# Nanobody substitutions against Coq4

The target was the coenzyme Q (ubiquinone) biosynthesis protein Coq4 from Flavobacteriales.

Target sequence: MKKLRIRFLLFVYEKTQKLYRKFFKKKKRQWQFSQQQLLEFQSDSLGRKLGEFYQRNGFTMIPKMENHDVHHLITGCGTQFEEEIAMQYLLLGNGKTNAHLLAAIILGTLILPEYITMYVNAFKKGKDMRPFYHWDFESLLWQNFEHLKDFIQQKHTITHF

Starting nanobody, numbered sequentially along the chain: EVQLVESGGGLVQPGGSLRLSCAASRFTIGDFLMHWVRQAPGKGLEWVSEILGDSGSAKYPDSVKGRFTISRDNAKNTLYLQMNSLRPEDTAVYYCAALIVGPGGSPKDPAKVYRGQGTLVTVSS

Here is the predicted structure of the unmutated complex.
């Protein structure tokens, strides 16, 4: 049952991918770094962690999707379909509001409603984090990843922030 | 407009010491996450020190730990980097950088990194 619904979601995603990139990603700047160049960043940097994320998961870096991939690292959301839906809820709670996000939330919830508790928790988590949904992380690739993550998550270990 | 001005770079022999300074204007350095970053010839930016304002808590990568010390003087609004036991691989342009949440800490303003124009440190015999 879940597998059939995921196949339907993949079918819808593939049919709408060209339109999605045309209307929602056309103004996004492609990063100037390759996957190999990310692996050359300083150990413990955001850039290195992102390069390792691609390597570990066998992912190919998709132009204009780099900030989305950083969102996985910052939030800890996994890459399964229900986790991608949960991340859209998290981003909504974080302050992101656009037609693609709302469509993804509505469609994703209708197709995979059994994860609604995960989605609600992700929304609440996003509300408690610093607004990051609009950040361009390319300028931050040199920063220590754990410090940046803690800053965005507003954890007590960075006491003044 | 936020400004950061680095100074104190120069030519030094291996094993020598330098102290870098970063004068900040139009923001209070004690309120933000402050960094020293460097860029060696042909390389990308590398963080070498970080300090958070309220505790004086400092962090360093293993490559400089024990040799470099970050500090600040809030009264002078100035950040420092003491570099000891310098090695040829420490040759780089050194930048002071601040991660600043938008004016008044608004949740709708993205964080921005400000950095100066840098000061060159050359370590060569």
């Amino acid at each position: 049952m879940k597998k059939l619904r995921i196949r339907f979601l993949l079918f819808v995603y593939e049919k709408t991918q060209k339109l999605y990139r045309k209307f929602f990603k056309k103004k996004k700047r492609q990063w100037q770094f390759s996957q190999q160049q990310l692996l050359e960043f300083q150990s413990d940097s955001l850039g290195r962690k992102l390069g390792e994320f691609y390597q570990r998961n066998g992912f190919t870096m998709i132009p204009k999707m780099e900030n989305h991939d950083v969102h996985h690292l910052i939030t800890g959301c996994g890459t399964q379909f229900e986790e991608e839906i949960a991340m859209q809820y998290l981003l909504l709670g974080n302050g992101k509001t656009n037609a693609h996000l709302l469509a993804a939330i509505i469609l994703g919830t209708l197709i995979l409603p059994e994860y609604i508790t995960m989605y609600v928790n992700a929304f609440k988590k996003g509300k408690d984090m610093r607004p990051f949904y609009h950040w361009d992380f390319e300028s931050l690739l040199w920063q220590n990843f754990e410090h940046l993550k803690d800053f965005i998550q507003q954890k007590h270990t960075i006491t003044h922030f | 407009e936020v400004q950061l001005v680095e100074s104190g770079g120069g030519l030094v022999q291996p094993g020598g010491s330098l102290r870098l300074s970063c004068a900040a204007s139009r923001f209070t350095i004690g309120d933000f996450l402050m960094h020293w970053v460097r860029q060696a010839p042909g390389k990308g930016l590398e963080w070498v020190s970080e300090i958070l304002g309220d505790s004086g808590s400092a962090k360093y990568p293993d490559s400089v730990k024990g040799r470099f010390t970050i500090s600040r003087d809030n009264a002078k609004n100035t950040l420092y980097l003491q570099m000891n036991s310098l090695r040829p691989e420490d040759t780089a342009v050194y930048y002071c950088a601040a991660l600043i949440v938008g004016p008044g800490g608004s949740p709708k303003d993205p964080a921005k990194v400000y950095r100066g124009q840098g000061t060159l440190v050359t370590v060569s015999s």

All structures and effects described here are a model's predictions, plausible but untested by experiment.

## Pro110 to Leu

Changing the nanobody's Pro110 to Leu, in the CDR3 loop, left predicted binding essentially unchanged. Proline rested against the target's His134, and leucine did the same, so the larger hydrophobic side chain seemed to add little. The starting design remained the running best.

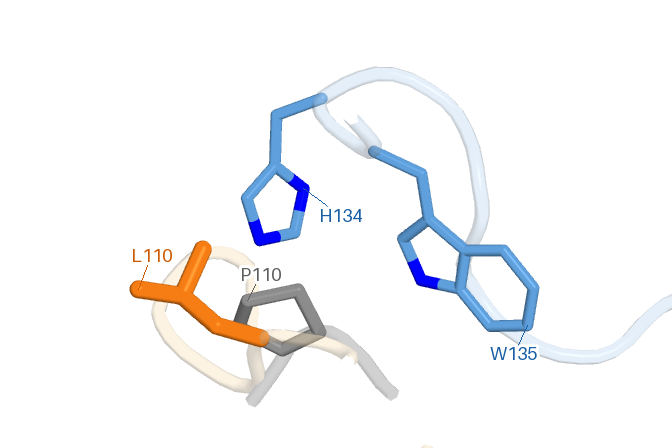
Pro110 to Leu, with the old side chain in gray, the new one in orange and the target's His134 and Trp135 in blue. The close-ups each come from a single predicted structure, whose polar contacts are dashed; the text follows the consensus of the predictions, so the two can differ.

## Leu52 to Ile and Val113 to Tyr

A mutant combining Leu52 to Ile in CDR2 with Val113 to Tyr in CDR3 scored below the start. Leu52 had lacked a consistent partner, while Val113 had leaned on the target's Leu140. The mutant could not be placed reliably on Coq4, so its contacts offered no explanation.

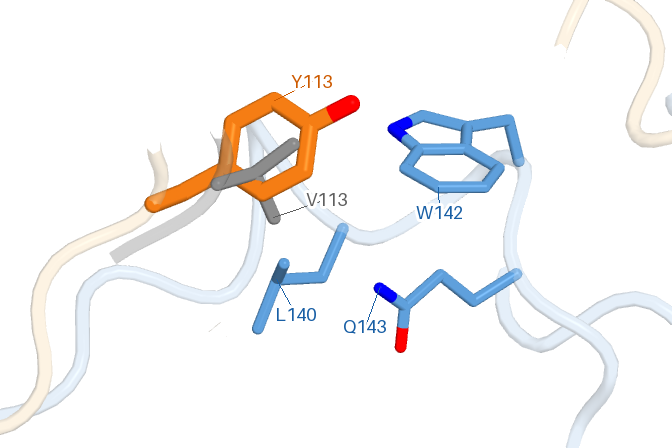
Val113 to Tyr, with target residues Leu140, Trp142 and Gln143.

## Pro110 to Glu

Pro110 to Glu in CDR3 was expected to enhance affinity, and this mutant became the running best. Where proline had sat against the target's His134, glutamate only grazed His134 and Trp135. Closer packing therefore did not explain the gain. A charged side chain may simply have suited this lightly engaged position better than proline or leucine.

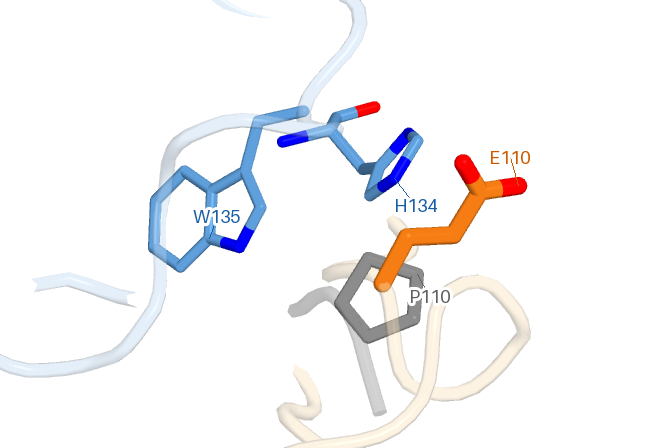
Pro110 to Glu, with target residues His134 and Trp135.

## Ser55 to Thr and Ala58 to Ile

Predicted binding was greatly improved by Ser55 to Thr together with Ala58 to Ile, and both CDR2 substitutions were carried forward. Neither original residue had made a lasting contact, and their replacements only brushed the target, Thr55 at Gln154 and Ile58 at His147.

More happened around them. The nanobody's Ser57 gained backbone and side-chain hydrogen bonds to the target's His147, and its Phe32 met the target's Phe151. Meanwhile, nanobody residues Leu33, Leu99 and Val113 lost contact with target residues Phe151, Trp135 and Leu140, respectively. The new beta-branched side chains may have steadied CDR2 in a shape that presented Ser57, though neither was tested alone.

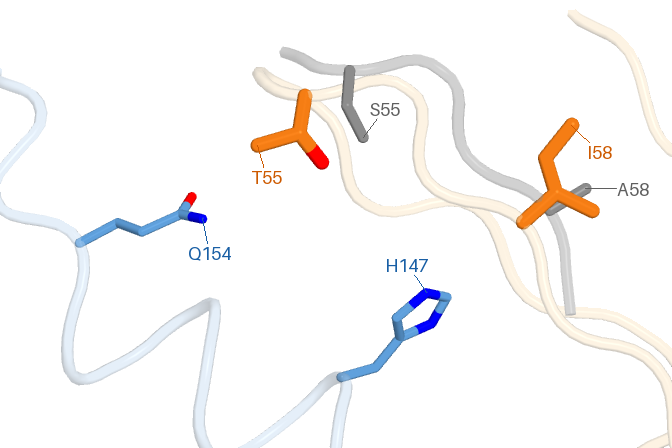
Ser55 to Thr and Ala58 to Ile, with the old binder laid onto the new pose beside target residues His147 and Gln154.

## Phe32 to Trp and Asp54 to Ala

With Phe32 to Trp in CDR1 and Asp54 to Ala in CDR2, the design scored above the running best and took its place. Tryptophan kept phenylalanine's contact with the target's Phe151. Asp54 had touched and hydrogen-bonded to the target's His156, whereas alanine just skimmed the target's Gln154. The broader aromatic ring may have outweighed the lost bond, but this pair could not separate the two effects.

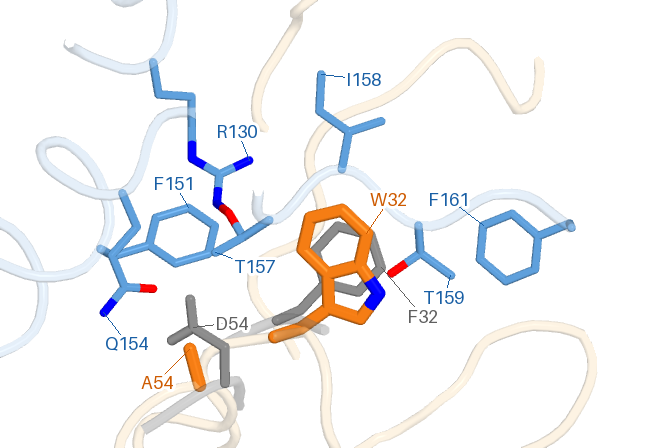
Phe32 to Trp and Asp54 to Ala, with target residues including Arg130, Phe151 and Gln154.

## Ile58 to Thr and Glu110 to Pro

Pairing Ile58 to Thr in CDR2 with Glu110 to Pro in CDR3 reduced predicted binding. Position 58 stayed at the fringe of the target's His147, while proline sat more firmly than glutamate on the target's His134 and Trp135. The nanobody's Thr55 also reached the target's Lys155. However, its Asp109 lost a contact with the target's Pro131 and a backbone hydrogen bond to Trp135. Rigid proline may have constrained its neighbor, although Thr58 could have contributed too.

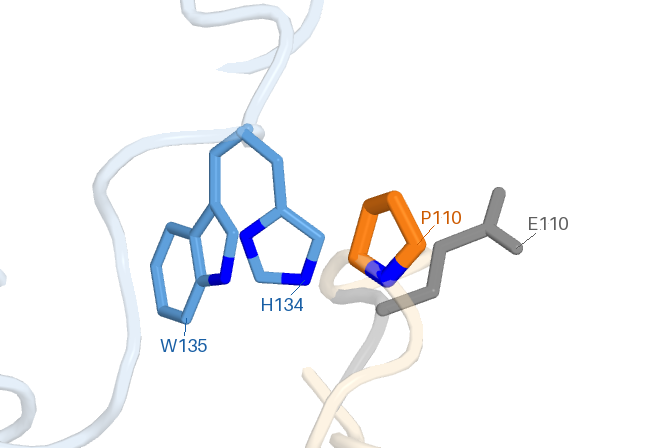
Glu110 to Pro, with target residues His134 and Trp135.

## Ile51 to Leu and Ser57 to Phe

The CDR2 mutant carrying Ile51 to Leu and Ser57 to Phe scored far below the running best. Position 51 hardly met the target's His147 before or after. Ser57 had hydrogen-bonded to that histidine, but phenylalanine, bulky and lacking a hydroxyl, only grazed it. The nanobody's Leu52 also parted from target residues His147 and Asp150, and its Lys59 from the target's Asn144, suggesting a wider disturbance of the loop.

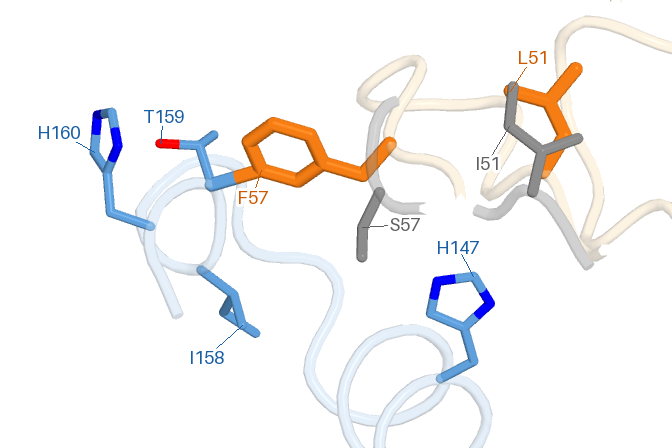
Ser57 to Phe and Ile51 to Leu, with target residues His147, Ile158, Thr159 and His160.

## Lys108 to Gly and Ala111 to Gly

Two CDR3 substitutions, Lys108 to Gly and Ala111 to Gly, were together expected to reduce affinity sharply. Position 108 lost its backbone hydrogen bond to the target's His134. Alanine's packing against the target's Trp135 gave way to faint contact with Trp135 and Leu140, and the nanobody's Asp109 left the target's Pro131. Glycine can form the same backbone bonds as lysine, so a looser loop was a plausible cause.

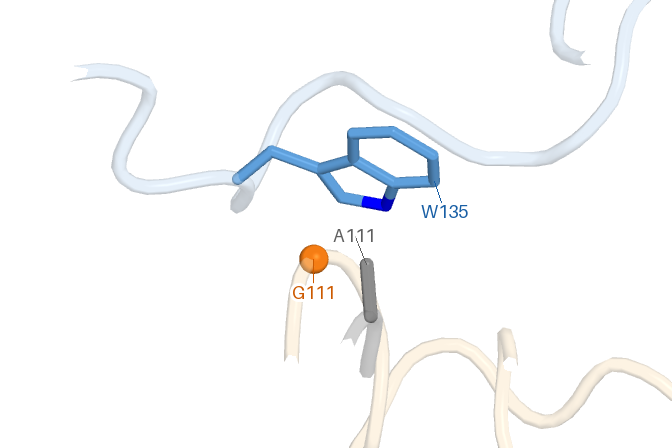
Ala111 to Gly, with the target's Trp135.

## Phe27 to Trp and Leu52 to His

Predicted binding fell steeply with Phe27 to Trp in CDR1 and Leu52 to His in CDR2. Neither ring at position 27 engaged Coq4 consistently. Leu52 had nestled against target residues His147, Asp150 and Phe151, and histidine lost Asp150 from that set. The nanobody's Asp109 also lost the target's Pro131. A flat, polar ring may have fitted leucine's site poorly, but either substitution could have been responsible.

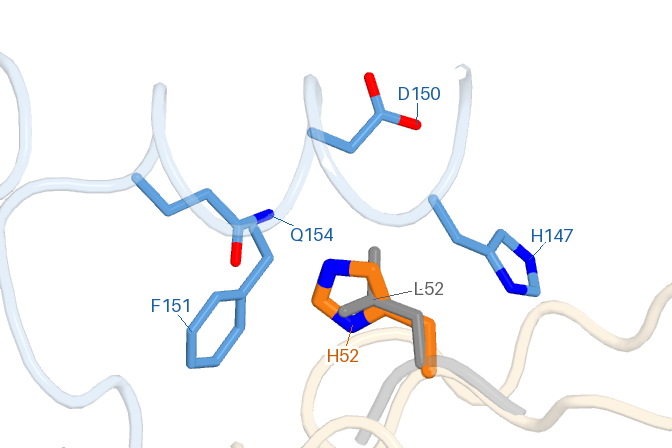
Leu52 to His, with target residues His147, Asp150, Phe151 and Gln154.

## Ala111 to Arg

On its own, Ala111 to Arg in CDR3 greatly reduced predicted binding. Arginine kept alanine's contact with the target's Trp135, reached its Leu140, and hydrogen-bonded to its Ser139 and the backbone of its Asp136. Yet the nanobody shifted: its Asp109 lost the target's Pro131 and the backbone bond to Trp135, and its Val113 lost the target's Trp142. Making room for the long side chain apparently cost more than the new bonds returned.

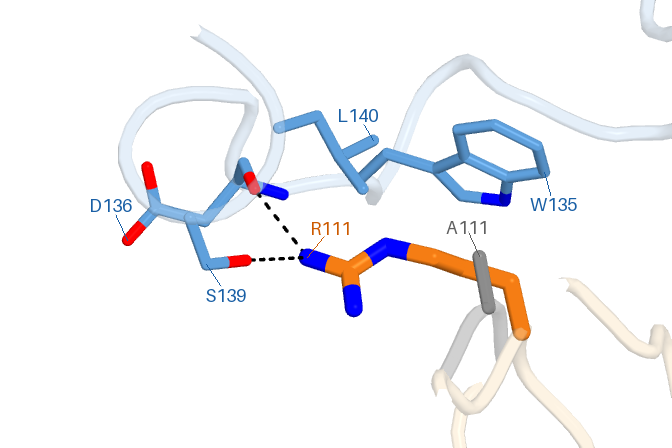
Ala111 to Arg, with target residues Trp135, Asp136, Ser139 and Leu140.

## Glu50 to Thr

Glu50 to Thr in CDR2 scored far below the running best. Glutamate had lain against the target's Asn144 and His147, hydrogen-bonding to the backbone of the first and the side chain of the second. With threonine, the model found no dependable binding arrangement. The shorter, uncharged side chain probably could not bridge those partners.

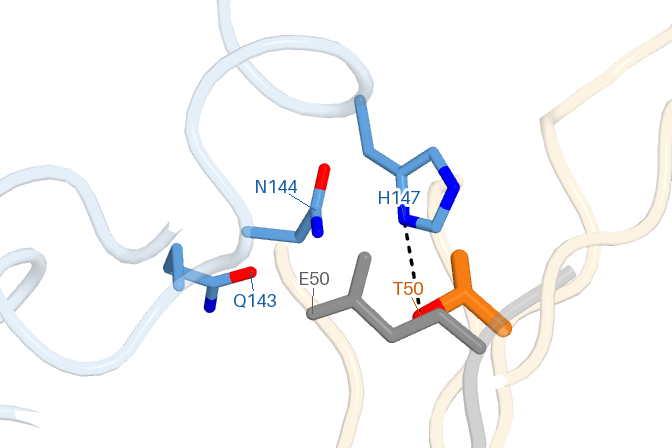
Glu50 to Thr, with target residues Gln143, Asn144 and His147.

## Val101 to Leu

Changing Val101 to Leu in CDR3 was expected to reduce affinity. Valine had touched target residues Arg130, Trp135 and Phe151, and leucine, despite its extra length, lost Phe151. The nanobody's Asp109 also gave up the target's Pro131 and its backbone bond to Trp135. Shape seemed to matter here as well as hydrophobicity.

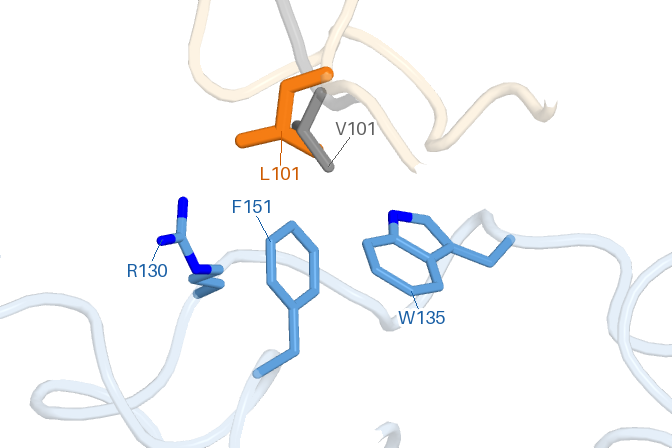
Val101 to Leu, with target residues Arg130, Trp135 and Phe151.

## Leu33 to Gln and His35 to Val

A large drop in predicted binding followed Leu33 to Gln and His35 to Val in CDR1. Leu33 had rested on the target's His147, while His35 had lain against the target's Trp142 and Gln143, hydrogen-bonding to the latter. The mutant's placement was too uncertain to assign contacts. Making a hydrophobic contact polar or removing a hydrogen-bonding ring could each have hurt.

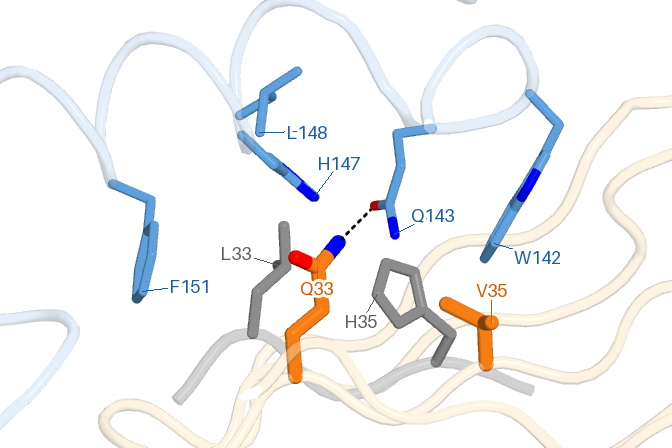
Leu33 to Gln and His35 to Val, with target residues including Trp142, Gln143 and His147.

## Asp31 to Ala and Asp109 to Asn

The mutant with Asp31 to Ala in CDR1 and Asp109 to Asn in CDR3 scored below the running best. Position 31 went from no regular partner to a light touch on the target's Arg130. Asn109 preserved aspartate's packing on the target's Pro131 and its backbone bonds to the target's His134 and Trp135. The contacts did not explain the decline, though the loss of negative charge might have mattered.

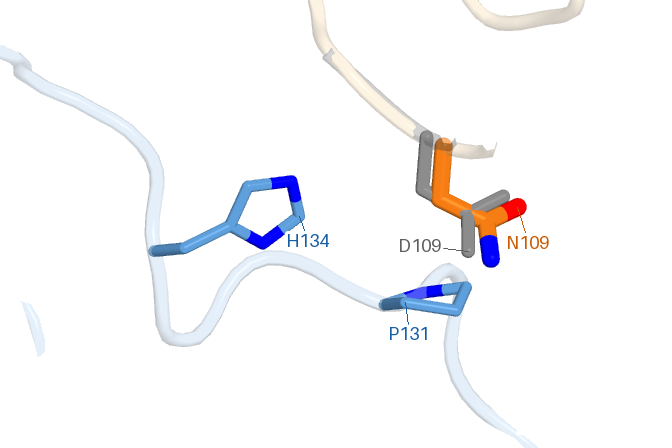
Asp109 to Asn, with target residues Pro131 and His134.

## Ser57 to Val and Ala111 to Gly

Combining Ser57 to Val in CDR2 with Ala111 to Gly in CDR3 was expected to reduce affinity greatly. Valine lost serine's whole hold on the target's His147, and glycine traded packing on the target's Trp135 for glancing contact with it, Ser139 and Leu140.

The nanobody moved, bringing its Trp47, Leu52 and Leu99 against target residues His147, Ile158 and Leu140, respectively. In exchange, its Trp32 and Leu33 left the target's Phe151 and His147, and its Glu50 lost the bond to the target's Asn144 backbone. Either small residue may have helped to set the earlier orientation.

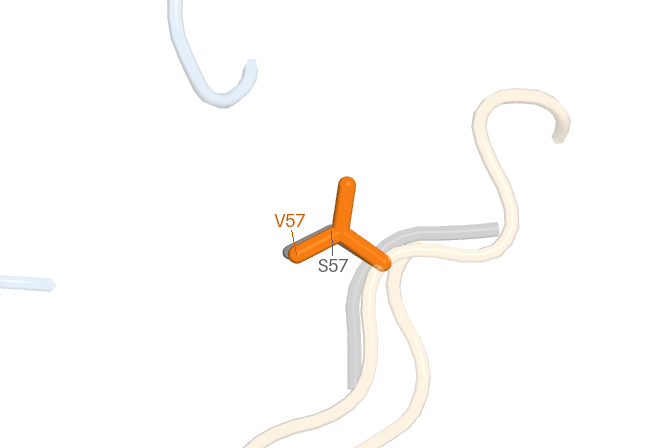
Ser57 to Val, with the old binder laid onto the new pose and no target residue near enough to draw.

## Trp32 to Phe

Returning Trp32 to Phe in CDR1 reduced predicted binding. Both rings met the target's Phe151, although with phenylalanine the nanobody's Asp109 lost the target's Pro131. Because Ala54 stayed in place, this mutant isolated a benefit from tryptophan, perhaps owed to its larger aromatic surface.

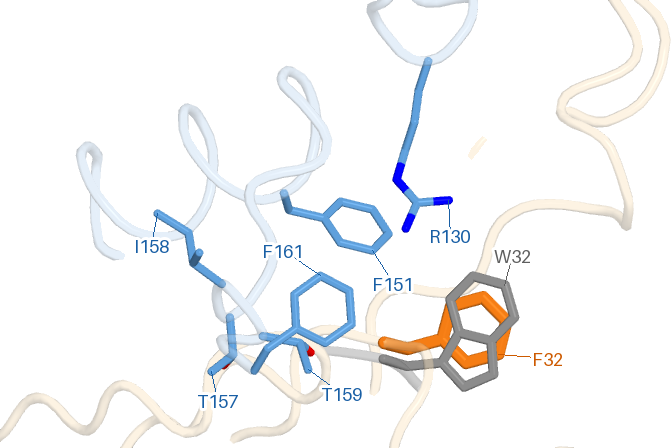
Trp32 to Phe, with target residues including Arg130, Phe151 and Phe161.

## Phe27 to Leu and Leu52 to Ile

Together, Phe27 to Leu in CDR1 and Leu52 to Ile in CDR2 scored far below the running best. Position 27 still had no stable partner on Coq4. Isoleucine kept the target's His147 and Asp150 but lost its Phe151, possibly because it branches closer to the backbone than leucine. As in the earlier pairs, the effect of position 52 was not isolated.

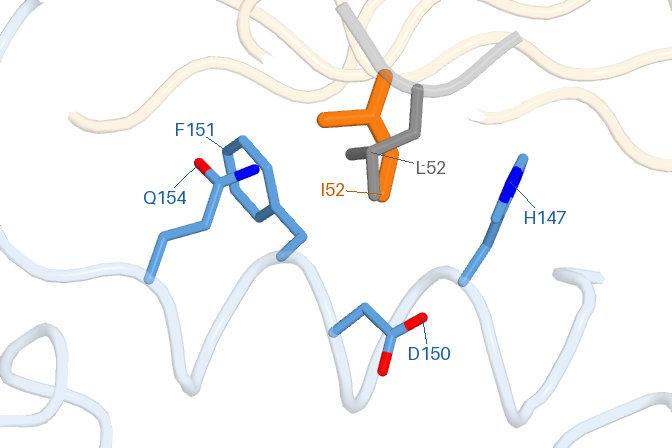
Leu52 to Ile, with target residues His147, Asp150, Phe151 and Gln154.

## Phe27 to Tyr

Predicted binding was greatly reduced by Phe27 to Tyr alone. This CDR1 position went from no lasting contact to brushing the target's His160 and Phe161. Elsewhere, the nanobody's Leu52 lost the target's Asp150, and its Asp109 lost the target's Pro131 and the backbone bond to Trp135. Phe27 may have supported the binding loops indirectly, which would also fit the mutants carrying tryptophan or leucine there.

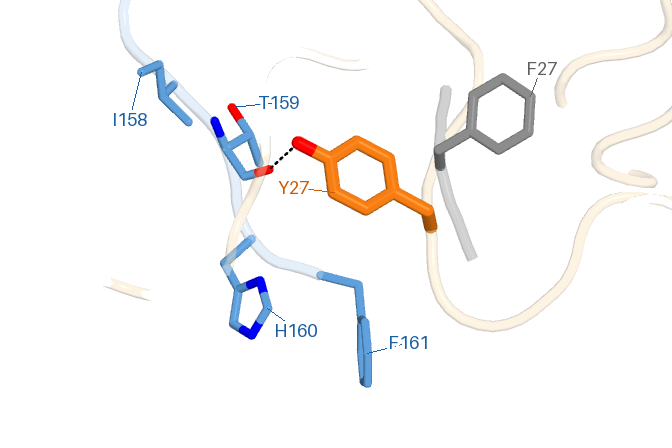
Phe27 to Tyr, with target residues Ile158, Thr159, His160 and Phe161.

## The overall best and what Coq4 favored

The overall best carried Phe32 to Trp, Asp54 to Ala, Ser55 to Thr, Ala58 to Ile and Pro110 to Glu. It scored far above the start, with a confidently predicted interface.

Final sequence: EVQLVESGGGLVQPGGSLRLSCAASRFTIGDWLMHWVRQAPGKGLEWVSEILGATGSIKYPDSVKGRFTISRDNAKNTLYLQMNSLRPEDTAVYYCAALIVGPGGSPKDEAKVYRGQGTLVTVSS

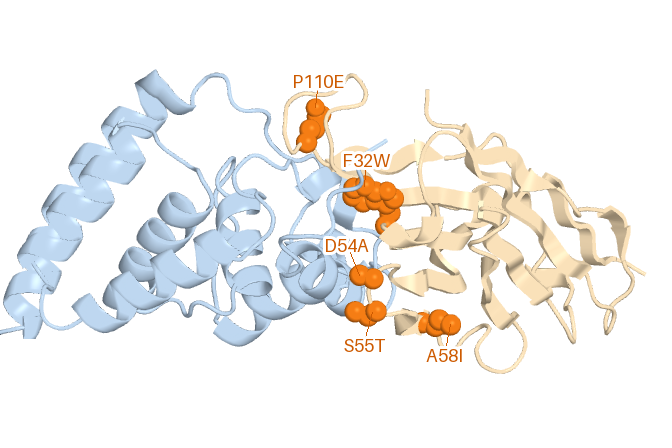
The final complex, with the target in pale blue, the binder in pale orange and side chains that differ from the start as orange spheres.

The predictions favored a nanobody that surrounded the target's His147, with hydrogen bonds from a long, acidic Glu50 and a small, polar Ser57, and packing from Leu33, Leu52 and Lys59. The target's Phe151 took hydrophobic partners in the binder's Trp32, Leu52, Leu99 and Val101, with tryptophan preferred to phenylalanine at 32 and valine to leucine at 101. The binder's His35, Val37, Trp47 and Val113 covered the target's Trp142, while His35 and Trp47 also hydrogen-bonded to the target's Gln143 and Gln42, respectively.

Along the target's His134 and Trp135, the predictions favored backbone hydrogen bonds from binder positions 108 and 109, glutamate at 110 and a compact alanine at 111. They argued against arginine at 111, threonine at 50 and replacing Phe27, even though it lacked a direct contact. Evidence from pairs alone also cautioned against glycines at 108 and 111, hydrophobic residues at 57 and changes at 33, 35 or 52. New contacts tended not to pay when they displaced the existing hydrogen bonds.